# Designing a minibinder for a PadR-family protein

The target is the transcription regulator PadR N-terminal domain-containing protein from the Bacteroidota/Chlorobiota group.

Target sequence: MRTLTKLEEYVLLAILNLKENAYLVTIQEFLDKQAYNPLSFGTLHVLLRRLEHAELIKHYVGEATSKRGGKAIKYYELTKLGIEALKEIEKVNSAMWINFSELV

Starting binder: MTEETAQRFAELEQQEIRAYIRERGLDTGPFGERLRRAVRQLAEEFADAYRILTRQGMSISPRDFEYDEEDLVEDLIHKLRRQDD

The two are predicted to dock like this:
């Protein structure tokens, strides 16, 4: 079952919006900037591990820099399953929010 | 998995990360002291993670606490350096 919590949904959306610049620090900053529920560094780590174990995201080792001895940054990207999960959420949301703007 | 188990993982993780930064000389000097504080804070954050995420309705397992010391330390260093900017 891929029923996502709101928090999981927003982490996936953060990764999507960050494109090739999604790693633990930037994901945290993105969520904070949107004034959504801020997550600590450690909590976000555990959540990212959970999302990876659910195969909704995957990591890759990217732009290492020689600045600090060459350790690469662990970046994240959505899998096909992660993208499909977001599409299903958007579909349901659109159906449930139908006519909202007209009715308020 | 239980909150007690999550707290045990957090304690073990702090010990492992502290050993990692000491072994590599990363914990010396003013920046090293900042890194040591960040590692201590991370342990508290790992301990809180189980409670926070299970309140969201998630099932959290011991695998979700697994980490690579080098990856986490590099992320902490990046975080600390971005805070200087």
């Amino acid at each position: 079952m891929r029923t996502l919590t709101k928090l999981e949904e927003y982490v996936l959306l953060a990764i999507l919006n960050l494109k090739e610049n999604a790693y633990l620090v930037t994901i945290q900053e993105f969520l904070d900037k949107q004034a959504y529920n801020p997550l600590s560094f450690g909590t976000l780590h555990v959540l990212l591990r959970r999302l990876e174990h659910a195969e909704l995201i995957k990591h890759y080792v990217g732009e290492a820099t020689s600045k600090r001895g060459g350790k690469a940054i662990k970046y994240y990207e959505l899998t096909k399953l992660g993208i499909e999960a977001l599409k299903e959420i958007e579909k349901v949301n659109s159906a449930m929010w139908i006519n909202f703007s007209e009715l308020v | 998995m239980t909150e007690e188990t999550a707290q045990r993982f957090a304690e073990l993780e702090q010990q492992e990360i502290r050993a990692y930064i000491r072994e590599r000389g990363l914990d010396t000097g003013p920046f090293g002291e900042r890194l040591r504080r960040a590692v201590r804070q991370l342990a508290e954050e790992f301990a809180d993670a189980y409670r926070i995420l299970t309140r969201q309705g998630m099932s959290i397992s011991p695998r979700d606490f697994e980490y690579d010391e080098e990856d986490l330390v590099e992320d902490l260093i990046h975080k600390l350096r971005r805070q200087d900017d």

All structures and binding outcomes here are computed predictions, not experimental measurements.

## E45F/F65Y/E70R

Problem: Binder Glu45 hydrogen-bonds to the backbone of target Phe41 and Gly42, Phe65 contacts target Val46, and Glu70 forms a salt bridge with target Lys71. Should E45F/F65Y/E70R be avoided?

Solution: Yes, predicted binding drops sharply, and the starting design remains the running best. Tyr65 keeps its contact, but Phe45 cannot make the side-chain hydrogen bonds and Arg70 puts like charges together. Either could contribute.

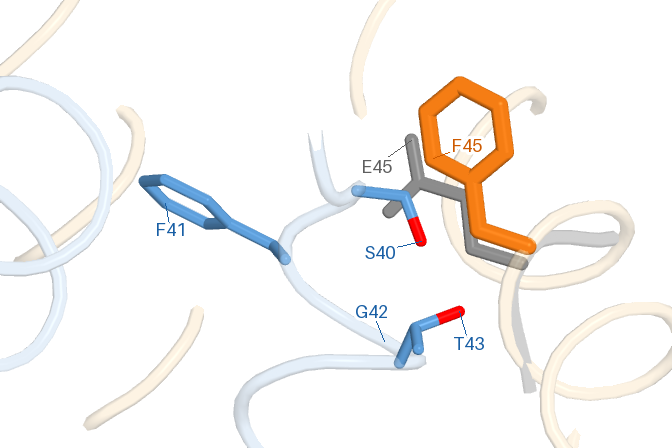
E45F near target Ser40, Phe41, Gly42 and Thr43, with the old side chain gray, the new one orange and target residues blue. Here and below, any dashes link polar atoms that lie close in one sampled model; the text goes by what most predictions agree on, which may be fewer bonds.

## Q56T/R63T

Problem: Binder Gln56 rests against target Leu7, and Arg63 against target His53. Does Q56T/R63T strengthen, weaken or preserve binding?

Solution: It weakens binding, by this estimate, and is discarded. Both threonines only graze the target, probably because they are too short.

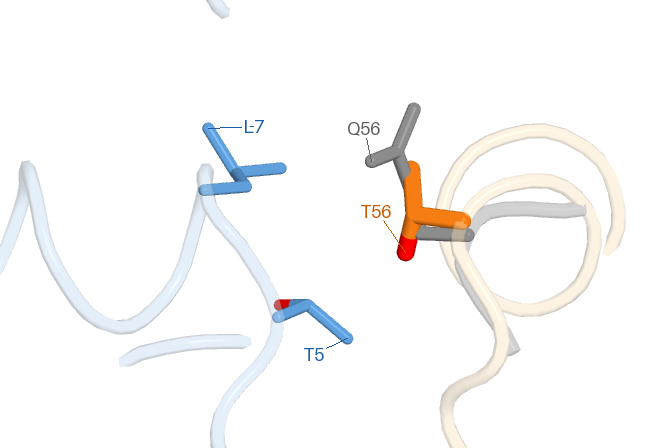
Q56T near target Thr5 and Leu7.

## L53V/I60D/L76F

Problem: Binder Leu53 nestles against target Thr43, Val46 and Leu47, Ile60 skims target Val46 and Arg50, and Leu76 meets target Phe41. What does L53V/I60D/L76F do to affinity?

Solution: It greatly reduces predicted affinity and is rejected. No reliable complex emerges, so contacts cannot explain the result, though a shorter side chain and a new charge may disrupt the nonpolar patch around target Val46.

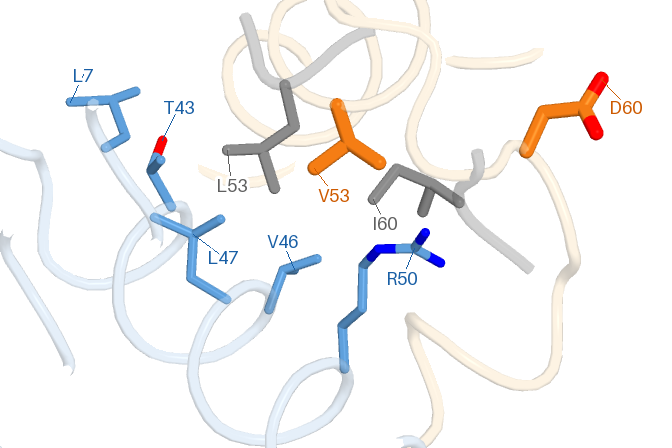
L53V and I60D near target Leu7, Thr43, Val46, Leu47 and Arg50.

## L53R/D64E

Problem: Binder Leu53 covers target Thr43, Val46 and Leu47, while Asp64 touches target Arg50 and hydrogen-bonds to target His53. Should L53R/D64E be avoided?

Solution: Yes, modelled binding falls steeply, leaving the running best unchanged. The binder's placement is uncertain. Arginine plausibly suits this nonpolar patch poorly, but D64E may share the blame.

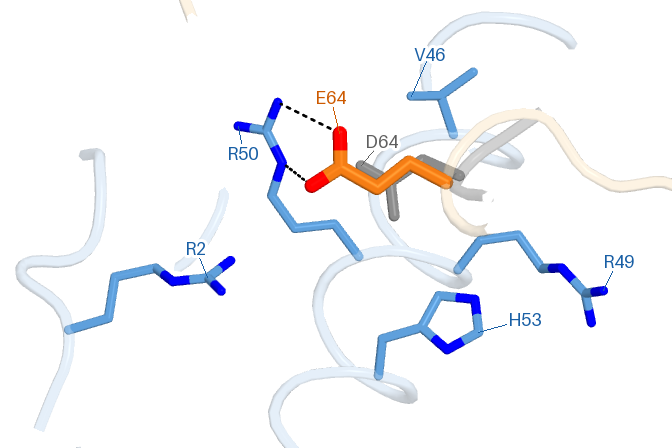
D64E near target Val46, Arg49, Arg50 and His53.

## E45T/D64K/R82H

Problem: Binder Glu45 hydrogen-bonds to the target backbone, Asp64 bonds to target His53, and Arg82 pairs with target Glu29. Is E45T/D64K/R82H likely to strengthen, weaken or preserve binding?

Solution: It weakens binding greatly, by this estimate, and is dropped. Without a dependable structure, the cause is speculative: all these polar links are at risk, and target Arg50 may repel Lys64.

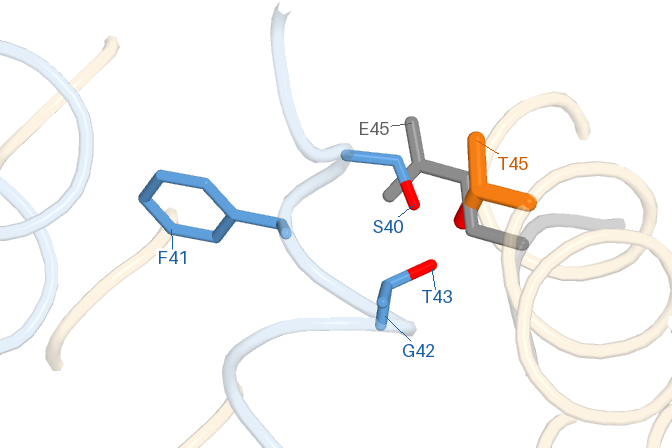
E45T near target Ser40, Phe41, Gly42 and Thr43.

## F65Q/I77V

Problem: Binder Phe65 contacts target Val46, and Ile77 has no consistent partner on the target. What does F65Q/I77V do to affinity?

Solution: It leaves predicted affinity about the same and is not kept. Gln65 still reaches target Val46 and Val77 stays disengaged, suggesting that position 65 needs no aromatic ring.

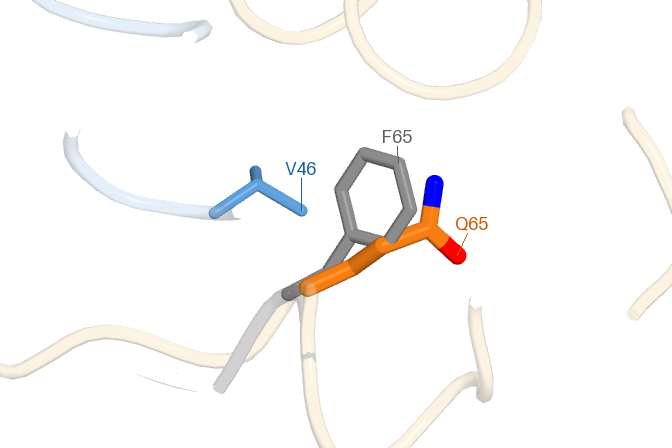
F65Q beside target Val46.

## R63Q/R81Q

Problem: Binder Arg63 lies against target His53, and Arg81 brushes target Arg68. Should R63Q/R81Q be avoided?

Solution: Not necessarily; it is predicted to be neutral, so the running best stands. Gln63 retains the contact and Gln81 settles against target Arg68. Reach may matter more than charge at position 63.

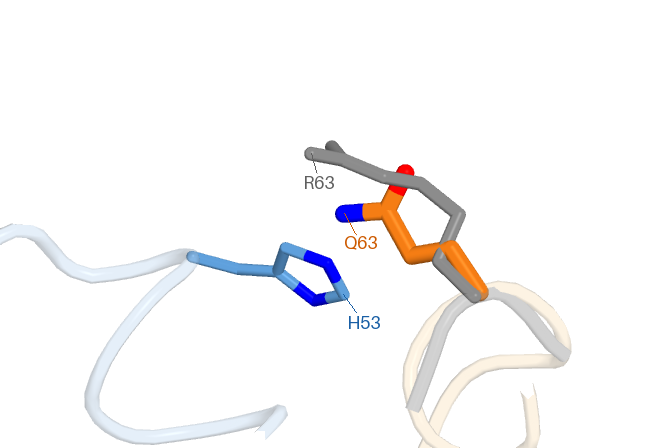
R63Q beside target His53.

## F65D/E74Y

Problem: Binder Phe65 touches target Val46, and Glu74 touches target Lys71. Does F65D/E74Y strengthen, weaken or preserve binding?

Solution: It roughly preserves binding, by this estimate, and is not adopted. Tyr74 keeps its partner, while Asp65 forms a salt bridge with target Arg49, perhaps offsetting lost packing. Binder Glu45 trades its hydrogen bond to target Phe41 for one to target Thr43.

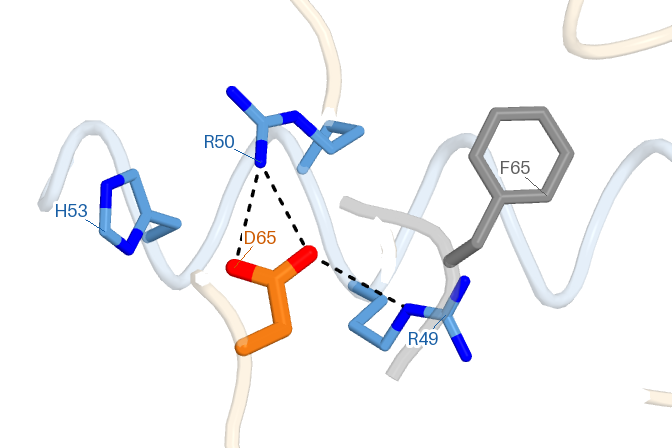
F65D near target Arg49, Arg50 and His53, with the old binder overlaid on the new pose.

## L53I/F65H

Problem: Binder Leu53 sits on target Thr43, Val46 and Leu47, and Phe65 also meets that valine. What does L53I/F65H do to affinity?

Solution: It reduces predicted affinity and is discarded. Ile53 moves to target Arg50, His65 only skims target Arg49, and binder Met58 loses target Leu7 and Leu47. Since position 65 tolerates other changes, isoleucine's different branching is the likelier cause.

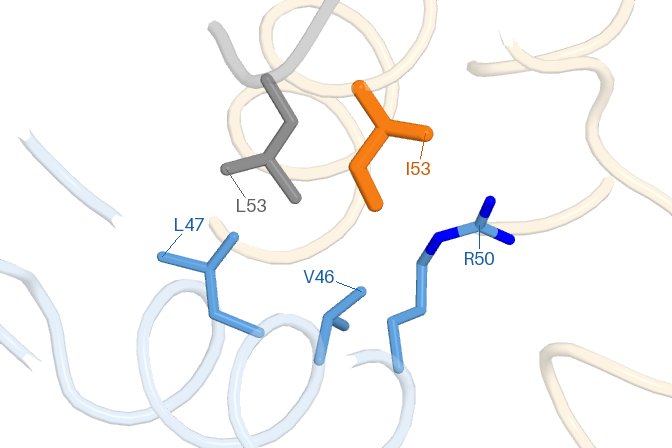
L53I near target Val46, Leu47 and Arg50, with the old binder overlaid on the new pose.

## E45M/M58Y/R63M

Problem: Binder Glu45 bonds to the target backbone, Met58 lies among target Thr5, Leu7, Glu8, Leu47 and Arg50, and Arg63 contacts target His53. Should E45M/M58Y/R63M be avoided?

Solution: Yes, predicted binding drops, so the running best stays. Met63 holds its contact, and Tyr58 hydrogen-bonds to target Thr5 but loses target Leu7. Met45 hardly engages, and its missing hydrogen bonds may outweigh any gains.

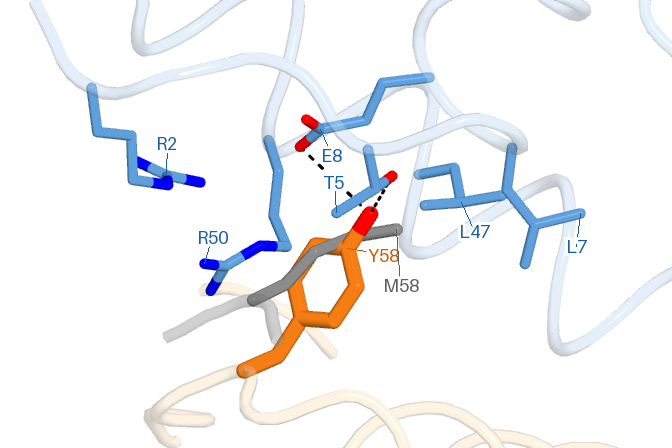
M58Y near target Thr5, Leu7, Glu8, Leu47 and Arg50.

## M58I/F65Y

Problem: In the binder's loop, Met58 contacts target Thr5, Leu7, Glu8, Leu47 and Arg50, and Phe65 contacts target Val46. Does M58I/F65Y strengthen, weaken or preserve binding?

Solution: It strengthens binding, by this estimate, and becomes the running best. Ile58 keeps the old partners except target Arg50, and Tyr65 stays on target Val46. Binder Ile60 now packs against both of those residues. The loop may be better seated, though neither mutation can be credited alone.

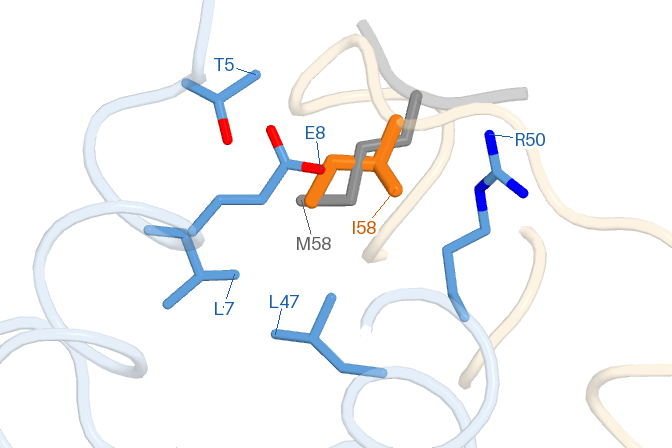
M58I near target Thr5, Leu7, Glu8, Leu47 and Arg50.

## L42F/F46L

Problem: Binder Leu42 touches target Phe41, and Phe46 spans target Gly42, His45 and Val46. What does L42F/F46L do to affinity?

Solution: It leaves computed affinity essentially alone and is not kept. Leu46 retains only target Gly42, while Phe42 covers target Phe41, Gly42 and His45. The relocated ring appears to compensate from one helical turn away.

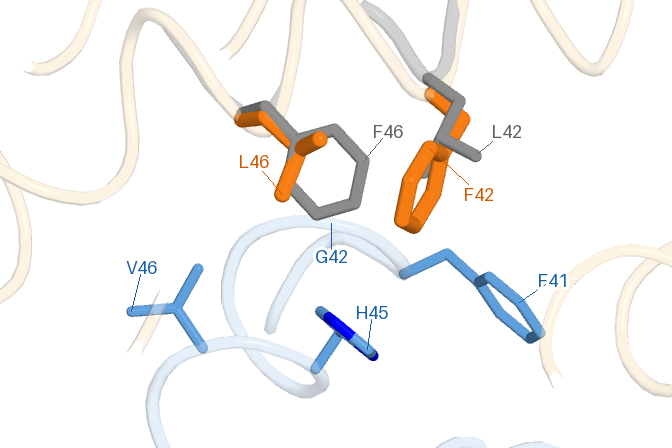
F46L and L42F near target Phe41, Gly42, His45 and Val46.

## Q41R/K79M

Problem: Binder Gln41 makes no lasting target contact, and Lys79 leans on target Phe41. Should Q41R/K79M be avoided?

Solution: Not necessarily; the prediction is neutral, and the running best stands. Arg41 stays uninvolved, while Met79 touches target Val25 and Phe41. Methionine probably substitutes for lysine's hydrocarbon stem.

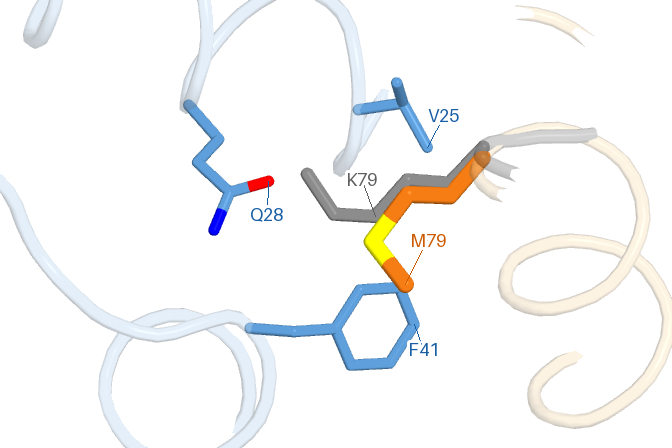
K79M near target Val25, Gln28 and Phe41.

## E45T/A49I

Problem: Binder Glu45 hydrogen-bonds to the backbone of target Phe41 and Gly42, and Ala49 fits against target Thr43 and Val46. Does E45T/A49I strengthen, weaken or preserve binding?

Solution: It weakens binding severely, by this estimate, and is rejected. Thr45 loses the hydrogen bonds. Ile49 adds target Gly42, but binder Phe46, Leu53 and Ile60 shed contacts, as though the extra bulk wedges the surfaces apart.

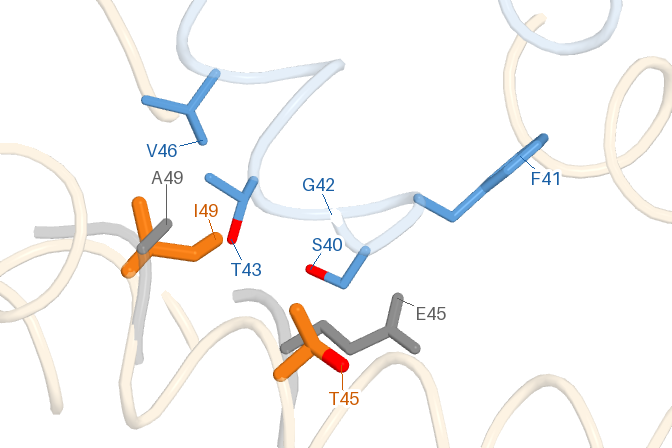
E45T and A49I near target Ser40, Phe41, Gly42, Thr43 and Val46.

## D71F/H78V/K79M

Problem: Binder Asp71 forms a salt bridge with target Lys74, His78 hydrogen-bonds to target Tyr23, and Lys79 contacts target Phe41. What does D71F/H78V/K79M do to affinity?

Solution: It raises predicted affinity and becomes the running best. Phe71 spreads over target Val61, Ala72, Ile73 and Lys74, Val78 meets target Tyr23 and Val25, and Met79 stays on target Phe41. Broader nonpolar packing seems to outweigh the lost polar bonds. K79M appeared in a neutral variant, which points tentatively to the other two mutations.

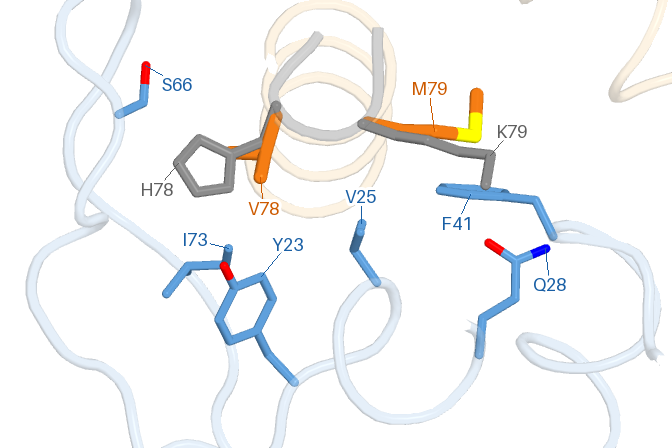
H78V and K79M near target Tyr23, Val25, Gln28, Phe41 and Ile73.

## E45T/Y67H

Problem: Binder Glu45 bonds to the backbone of target Phe41 and Gly42, and Tyr67 grazes target His45. Should E45T/Y67H be avoided?

Solution: Yes, predicted binding drops, and the variant is discarded. His67 remains marginal, and Thr45 hydrogen-bonds only to target Gly42. A short, neutral side chain probably grips this stretch of backbone less well than glutamate.

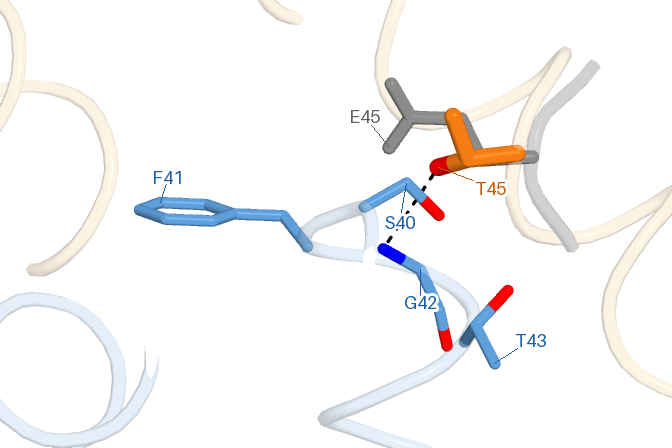
E45T near target Ser40, Phe41, Gly42 and Thr43.

## What the predictions favor

The best design carries M58I/F65Y/D71F/H78V/K79M. It has a confidently modelled interface and is predicted to bind far better than the starting design.

Final binder: MTEETAQRFAELEQQEIRAYIRERGLDTGPFGERLRRAVRQLAEEFADAYRILTRQGISISPRDYEYDEEFLVEDLIVMLRRQDD

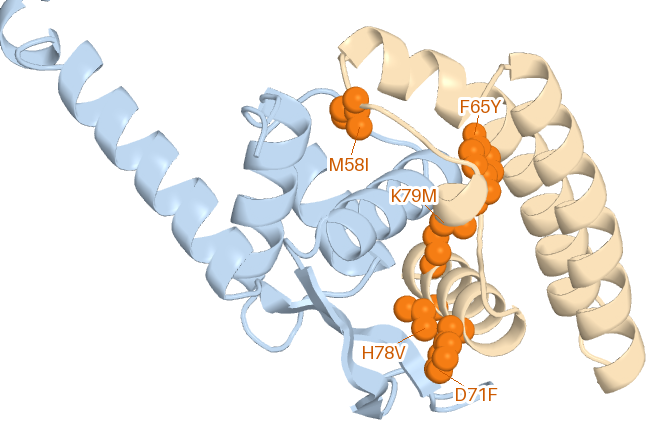
The final complex, with the target pale blue, the binder pale orange and side chains that differ from the start as orange spheres.

The predictions favor a largely nonpolar interface with a few polar anchors, although every variant combines mutations, so individual roles are inferred. On the binder's second helix, they favor Glu45 against the backbone of target Phe41 and Gly42, a small Ala49, and Leu53 on target Thr43, Val46 and Leu47. Every variant replacing one of these fares worse. A ring at binder position 42 or 46 can cover target His45.

In the loop, they favor aliphatic side chains at 58 and 60, a long one at 63, and Asp64 beside target Arg50 and His53, while position 65 is fairly tolerant. On the third helix, they favor Phe71 on the target's strands, Val78 by target Tyr23 and Val25, and nonpolar packing around target Phe41, with Arg82 still paired to target Glu29.

The changes to avoid are losing glutamate at binder position 45, adding bulk at 49, altering shape or charge at 53, and shortening 56 and 63 together.